Student: The target is the peroxide-responsive repressor PerR from Thermaceae: MAKAKERENFRSRLKAVGLRHTLPRERILAYLDRKSIHPTPEELYHGLKKKGYAIGLSTVYLNLQVLRDSGLLWEFKDQKGNTRYDGFTSRHHHLFCLQCGAIEDVLLQELAEFDPEPIRRAVEAMSGWFVEEARLELRGVCPHCQ

The starting minibinder is: VSRSRRAGSRRLLTRRERRRLKRVVRRVFRGLDIDVELEFSGNILSATMPDGNVVAFQFRKPAQ

Predicted starting complex, target first:
């Protein structure tokens, strides 16, 4: 019951952006539909293999690119320059720990003094493009490393 | 003449569009007296400020 409802949710999300529902795409989206998880393509590949899925690394790379280009995934660089992915669709920001490399999700209301929305609107107005989201990636020291 | 859309595995911002969007974003930050380094990945443009913080913009293709 719960898994069938989640599968239908992923199917609906893929259809909304004009993508075919495939098992690789569903499995990637389901893996990334966790809070505070930001894998590299290799970490994602190994995570899917640990779940028993037969999936190649090239298939993971290809589908991450497709899902990113459709707007279903957010792609960003960590402190070491490695590419990472975020499937969490709620508007949120990232804090990067300069000491341990931890990545933490932060909600907009916790950053009341800095809001990227005016910048997002200015870019839309000057470019004529739709800017779906503006997101902050902030550097600091996590509570554990303080 | 075929009804199929443009062929290819990747329907991203064109090179010209990326240049224009970079120009716009740099101008917005220059108005705030901030120089940024700009990098695209897919349709996401990351603006890195001198202190290392980033504002990233996700551009969406128009609906057909």
């Amino acid at each position: 019951m719960a898994k069938a409802k989640e599968r239908e949710n992923f199917r609906s999300r893929l259809k909304a952006v004009g993508l075919r529902h495939t098992l690789p795409r569903e499995r990637i989206l389901a893996y990334l539909d966790r809070k505070s998880i930001h894998p590299t393509p290799e970490e994602l590949y190994h995570g899917l293999k640990k779940k028993g899925y037969a999936i190649g690394l090239s298939t993971v790379y290809l589908n991450l690119q497709v899902l990113r280009d459709s707007g279903l995934l957010w792609e960003f660089k960590d402190q070491k320059g490695n590419t990472r992915y975020d499937g969490f669709t709620s508007r949120h920001h990232h804090l990067f720990c300069l000491q341990c490399g931890a990545i933490e999700d932060v909600l907009l209301q916790e950053l009341a003094e800095f809001d990227p929305e005016p910048i997002r609107r200015a870019v839309e107005a000057m470019s004529g493009w739709f800017v779906e989201e503006a997101r902050l990636e902030l550097r600091g020291v996590c509570p554990h490393c303080q | 003449v075929s009804r199929s859309r443009r062929a290819g595995s990747r329907r991203l911002l064109t090179r010209r569009e990326r240049r224009r969007l970079k120009r716009v974003v740099r101008r917005v930050f220059r108005g705030l007296d901030i120089d940024v380094e700009l990098e695209f990945s897919g349709n996401i443009l990351s603006a890195t400020m001198p202190d290392g913080n980033v504002v990233a913009f996700q551009f969406r293709k128009p609906a057909q």

Every structure discussed, and every gain, loss or lack of effect, is a computational estimate rather than a measurement.

What happens with L13Y+N53W+P62I in the binder?

Tutor: This variant ranks far worse than the start, which remains the incumbent. Originally, loop residue L13 and strand residue P62 rest against target W129, while N53 touches target L138 and hydrogen-bonds to the backbone of target R139. The mutant cannot be placed reliably on the target. The larger rings may not fit, but no single mutation can be blamed.

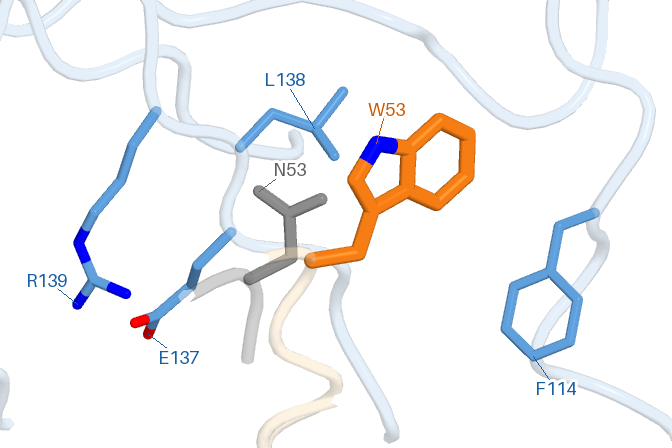
Binder mutation N53W is shown with the old side chain in gray, the new one in orange, and target F114, E137, L138 and R139 in blue. The close-ups each come from a single predicted structure, whose polar contacts are dashed; the discussion ignores those that don't recur across predictions.

Student: What about Q58R?

Tutor: It is predicted to strengthen binding and becomes the incumbent. On the binder's third strand, Q58 lies against target W74 and pairs its backbone with target E132 and E133. Arginine keeps these contacts, adds packing against target G71 and E132, and hydrogen-bonds to the backbone of target G71 and L73. Its length probably brings backbone carbonyls within reach.

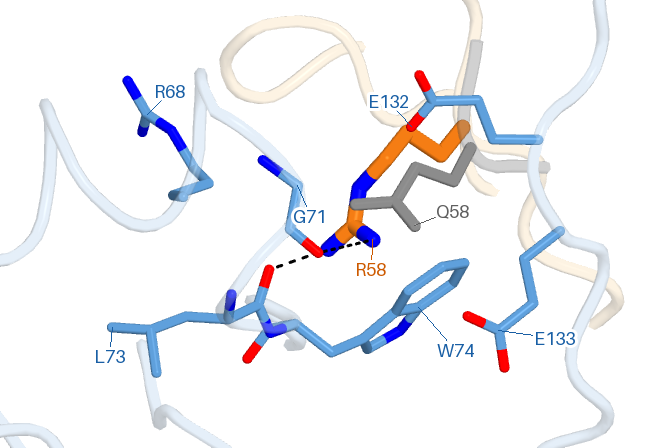
Q58R is shown with target R68, G71, L73, W74, E132 and E133.

Student: And R6A, in the first helix?

Tutor: Predicted affinity is essentially unchanged, so the mutation is not kept. R6 has no lasting contact with the target, and alanine only grazes target A16, leaving little to gain or lose.

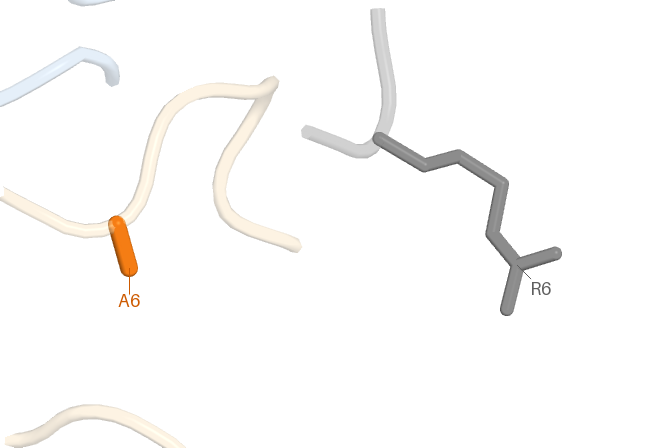
R6A is shown with the old binder overlaid on the new pose and no target residue near enough to draw.

Student: How does L13P+V24Q fare?

Tutor: The pair is computed to be favorable, and both mutations carry forward. P13 still rests on target W129 and may stiffen its loop. In the second helix, Q24 keeps valine's contacts with target M126 and S127 and adds a hydrogen bond to the M126 backbone. Elsewhere, binder S41 gains a hydrogen bond to target R68, N43 gains one to the backbone of target D69, and R58 trades the backbone of target G71 for that of R68. Either mutation could be responsible.

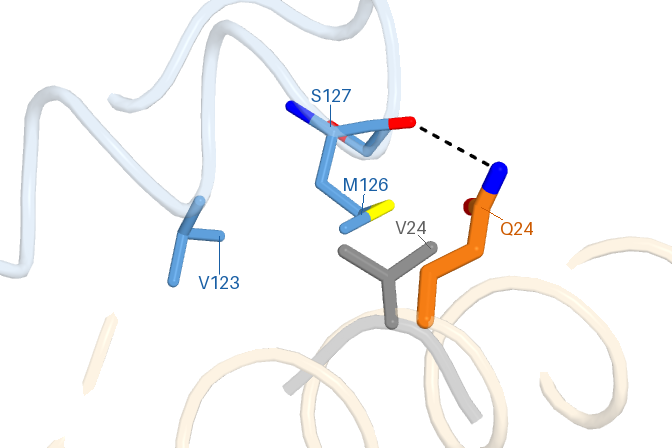
V24Q appears beside target V123, M126 and S127.

Student: What does R27W+V28D+K61S do?

Tutor: It is predicted to weaken binding and is dropped. Helix residue V28 nestles among target I119, A122, V123 and M126, a nonpolar patch that aspartate only skims, plausibly because burying a charge is costly. W27 loses arginine's contact with target M126, and binder F29 loses target I119. S61 touches target W129 as lysine does, so suspicion falls on the helix mutations.

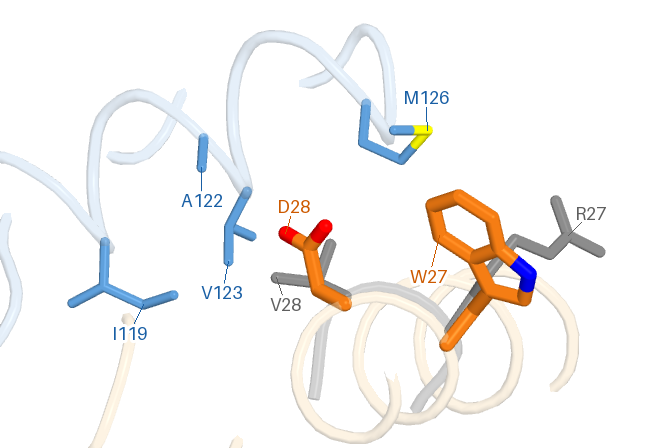
V28D and R27W are shown with target I119, A122, V123 and M126.

Student: What about L12M+E39H+R60E?

Tutor: It ranks level with the incumbent, which stays. M12 preserves the loop's contact with target D69, and H39 gives up only a glancing touch on target K77. E60 keeps the backbone pairing with target F130 but puts a negative charge near target E132. A new salt bridge from binder R10 to E132 may offset that repulsion.

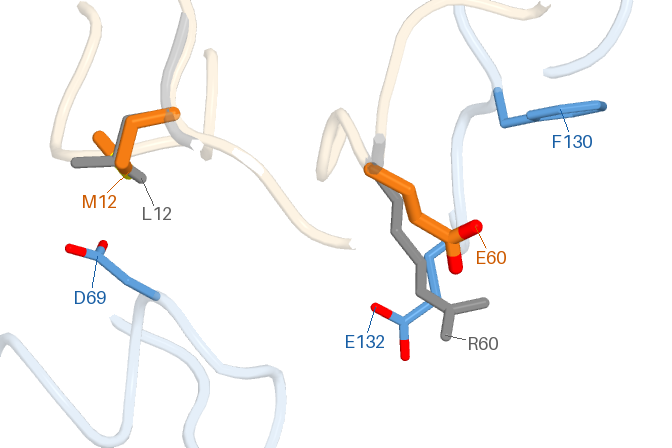
R60E and L12M appear with target D69, F130 and E132.

Student: And L12Q+I44V+K61R?

Tutor: Predicted affinity decreases, so the incumbent stands. Q12 loses leucine's contact with target D69. On the second strand, I44 lies against target W74 and E75, which the shorter valine no longer steadily reaches. Binder hydrogen bonds to target R68 also disappear, while R61 still touches target W129. Lost packing at 12 or 44 is a plausible cause.

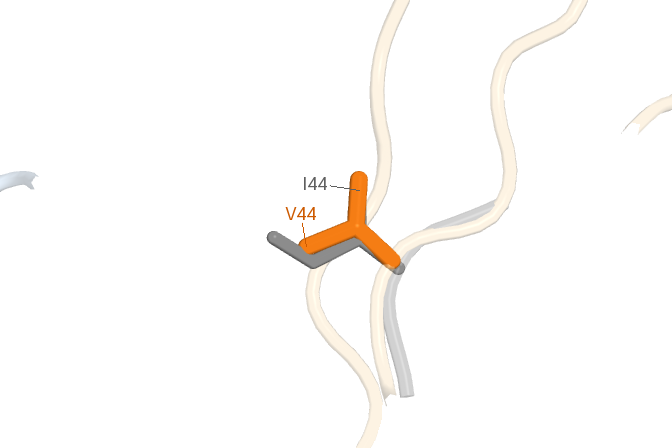
I44V is shown with the old binder superimposed on the new pose and no target residue within drawing range.

Student: How does N43F+F59M compare?

Tutor: It ranks worse and is set aside. F43 touches target D69, but its side chain cannot replace asparagine's hydrogen bond to that backbone. M59 meets the same target residues as F59, namely V123, W129 and V131, though perhaps less snugly than a ring. Binder R58 also loses a salt bridge with target E132.

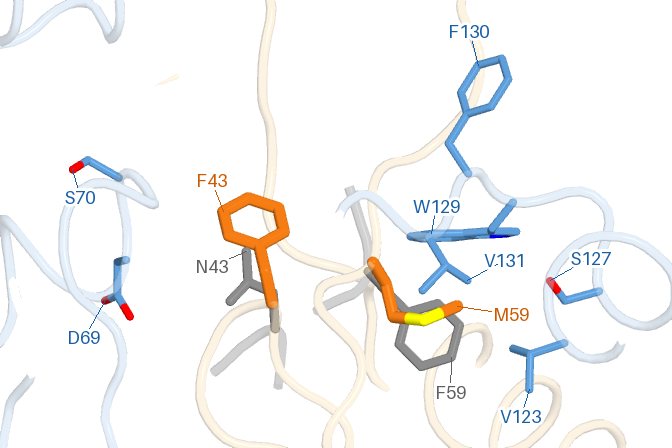
F59M and N43F are shown with target D69, S70, V123, W129 and V131.

Student: What comes of R6F+N43D?

Tutor: This variant is computed to be unfavorable and is not kept. Position 6 has no stable target contact either way. D43 loses the hydrogen bond to the backbone of target D69 and only brushes target R68, which also loses its bond to binder S41. Aspartate resembles asparagine in shape but lacks its hydrogen-bond donor, which may be what this loop position needs.

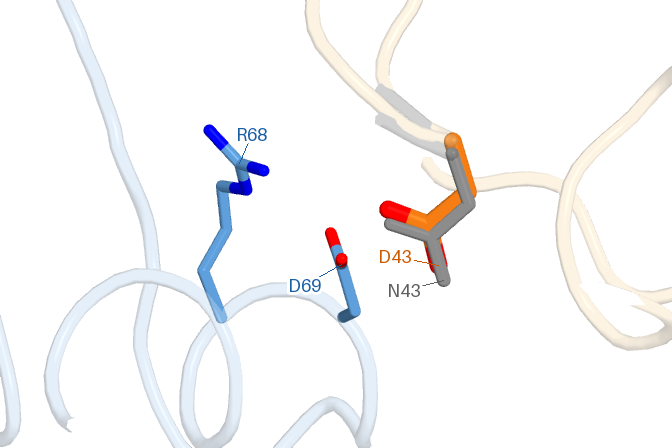
N43D appears beside target R68 and D69.

Student: What about A7R?

Tutor: It is computed to be neutral, leaving the incumbent in place. Neither alanine nor arginine at this loop position engages the target consistently.

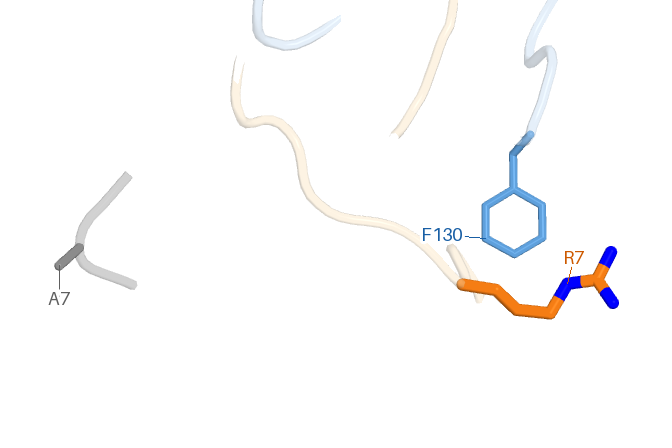
A7R is shown near target F130, with the old binder overlaid on the new pose.

Student: And R6S+Q24V+V55M?

Tutor: Predicted affinity holds about steady, and none is adopted. S6 scarcely reaches target A16. V24 retains the packing on target M126 and S127 without glutamine's hydrogen bond. On the third strand, M55 extends valine's contact with target L136 to P116 and I119. Gains and losses may cancel, or each may matter little.

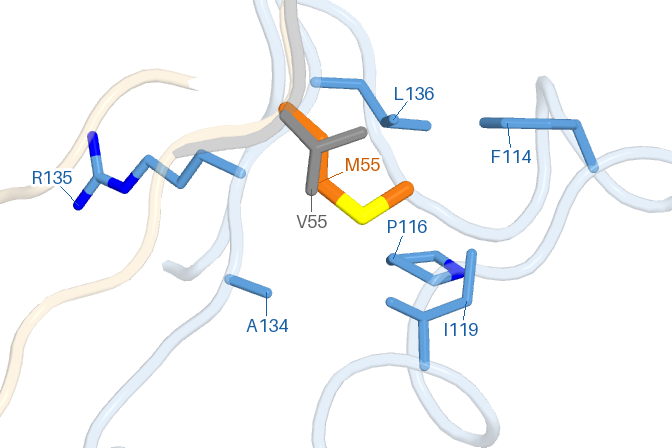
V55M is shown with target F114, P116, I119 and L136.

Student: What does L21E+N43L do?

Tutor: It is predicted to diminish binding, so the incumbent remains. Helix residue L21 leans on target W129, whereas glutamate leaves that ring and hydrogen-bonds to target S127. L43 cannot make asparagine's bond to the backbone of target D69. New salt bridges from binder R10 and R58 to target E132 and E133, respectively, apparently fail to compensate.

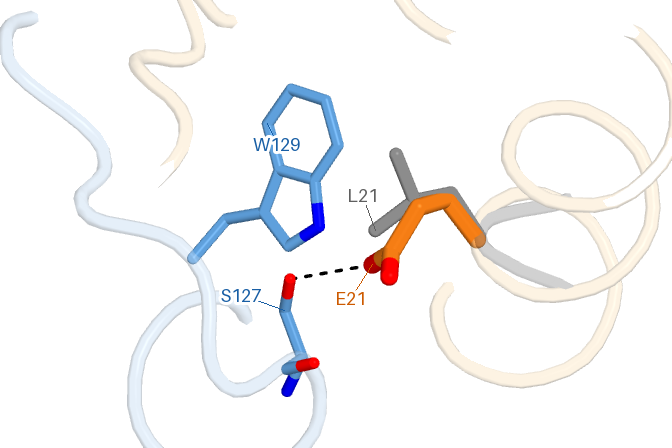
L21E appears with target S127 and W129.

Student: How about L21V+R60Y?

Tutor: The pair ranks worse and is discarded. V21 still touches target W129, and Y60 keeps both the backbone pairing with target F130 and the packing on F130 and E132. The contacts do not explain this decline.

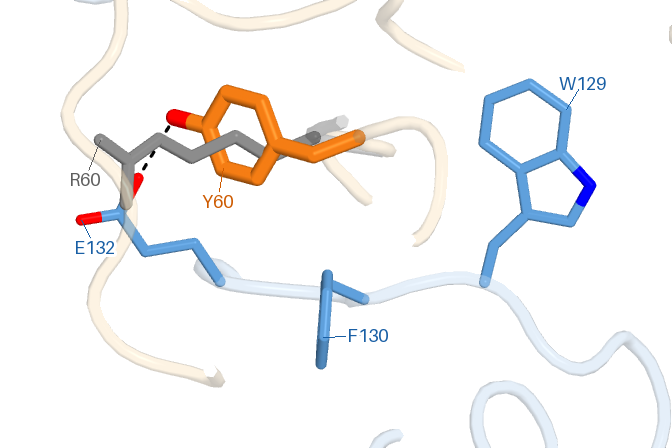
R60Y is shown with target W129, F130 and E132.

Student: What is the effect of A56H?

Tutor: Predicted affinity decreases, and alanine stays. Histidine keeps the strand's backbone bond to target R135, adds packing on target W74 and E137, and hydrogen-bonds to E137. However, binder N43 loses its bond to target D69, and R58 loses its bond to target R68 and its salt bridge with target E132. The added bulk seems to disturb the neighboring interface.

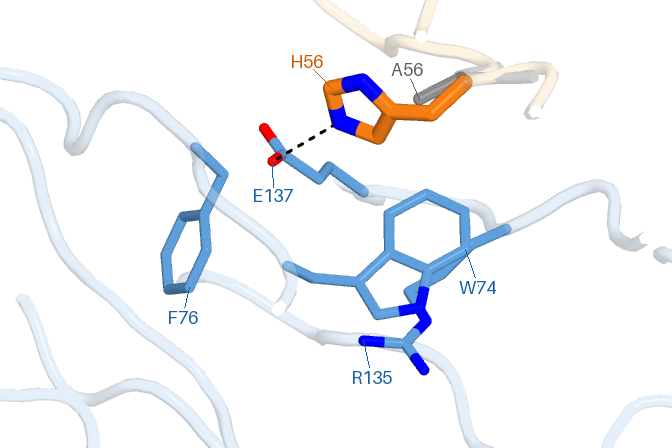
A56H appears among target W74, F76, R135 and E137.

Student: And Q24T?

Tutor: It ranks about the same, so glutamine stays. Threonine lies against target M126 and S127 without bonding to the M126 backbone. That suggests the hydrogen bond is dispensable and may not explain the earlier gain from L13P+V24Q.

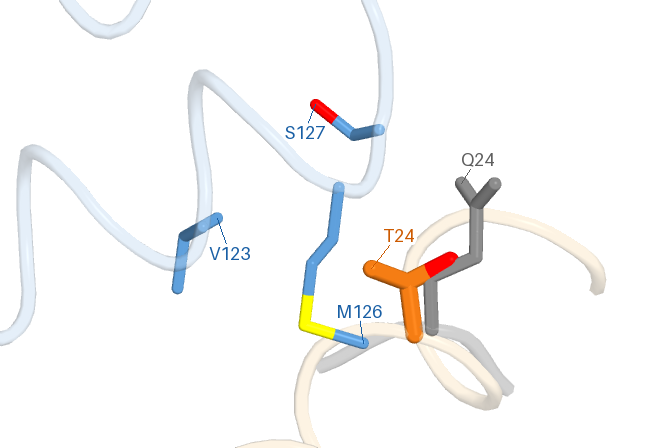
Q24T is shown beside target V123, M126 and S127.

Student: What happens with A7R+R10Y+L21I?

Tutor: This variant is predicted to boost binding and becomes the incumbent. In the loop, Y10 covers target S70 and G71, where arginine packs only against S70. I21 keeps leucine's contact with target W129. Binder R11 now meets W129 too, and K61 gains packing and backbone pairing with target F130, although Q24 and R27 lose some contact with the target helix. R7 has no persistent contact and is neutral alone, which points toward Y10, I21 or the combination.

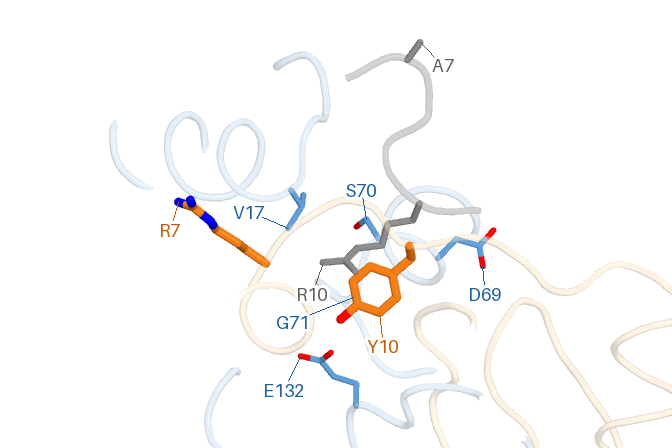
R10Y and A7R are shown with target V17, D69, S70, G71 and E132.

Student: What about I21L+Q24I?

Tutor: It is computed to be unfavorable, so I21 and Q24 stay. L21 still rests on target W129, and I24 touches target S127 as well as M126. Despite other added contacts, binder K61 loses its packing and backbone pairing with target F130, and F57 loses target R120. The helix mutations may shift how the third strand sits, but their effects cannot be separated.

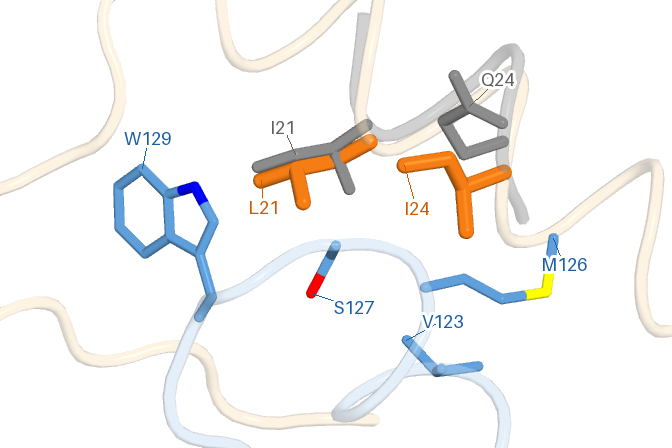
Q24I and I21L appear with target V123, M126, S127 and W129.

Student: And R11F+F29I?

Tutor: Predicted affinity decreases sharply, and both are dropped. R11 lies against target W129, which phenylalanine hardly reaches. Helix residue F29 contacts target I119, whereas the smaller isoleucine finds no stable partner. Backbone pairing of binder K61 and A63 with target F130 and G128 also vanishes. Lost packing and a loosened strand end may both contribute.

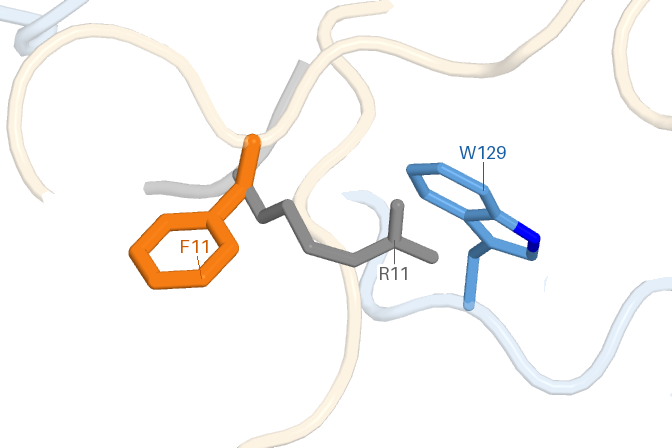
R11F is shown beside target W129.

Student: Which design ranks best overall?

Tutor: The incumbent, carrying A7R+R10Y+L13P+L21I+V24Q+Q58R, ranks far better than the start and has a confidently predicted interface. Its sequence is: VSRSRRRGSYRLPTRRERRRIKRQVRRVFRGLDIDVELEFSGNILSATMPDGNVVAFRFRKPAQ

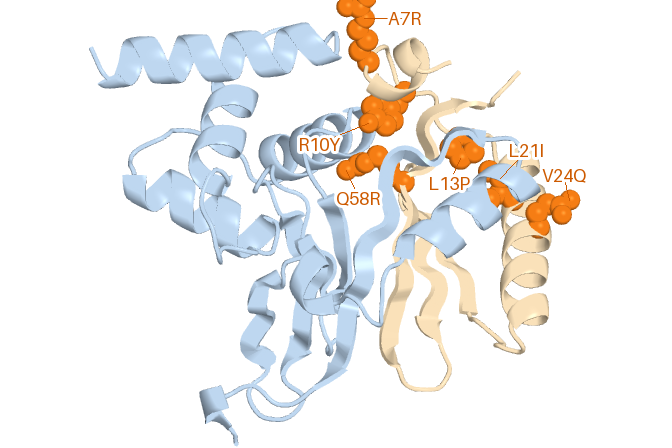
The whole final complex is shown with the target in pale blue, the binder in pale orange, and side chains that differ from the start as orange spheres.

Student: What does this target want from a binder?

Tutor: The predictions favor a binder strand, from V54 to just past P62, whose backbone pairs along the target from E137 to G128. Beside it, binder V25, V28, F29, F57 and F59 cover the nonpolar patch around target I119 and V123. Target W129 is surrounded by binder residues including R11, P13, I21 and P62, and the better variants have isoleucine or leucine at 21.

Around target R68 to E75, they favor hydrogen-bond donors and close packing. Arginine at binder position 58 is the only individually isolated gain, and it is accompanied by S41, N43, I44 and Y10. Binder position 56 appears best kept small, positions 6 and 7 look tolerant, and 24 accepts glutamine or threonine.

The predictions disfavor variants with acidic residues at 21 or 28, smaller side chains at 29 or 44, or replacements for N43, although each of these lessons comes from combined mutations. Added contacts do not guarantee higher predicted affinity, especially when they displace existing hydrogen bonds to the target's backbone.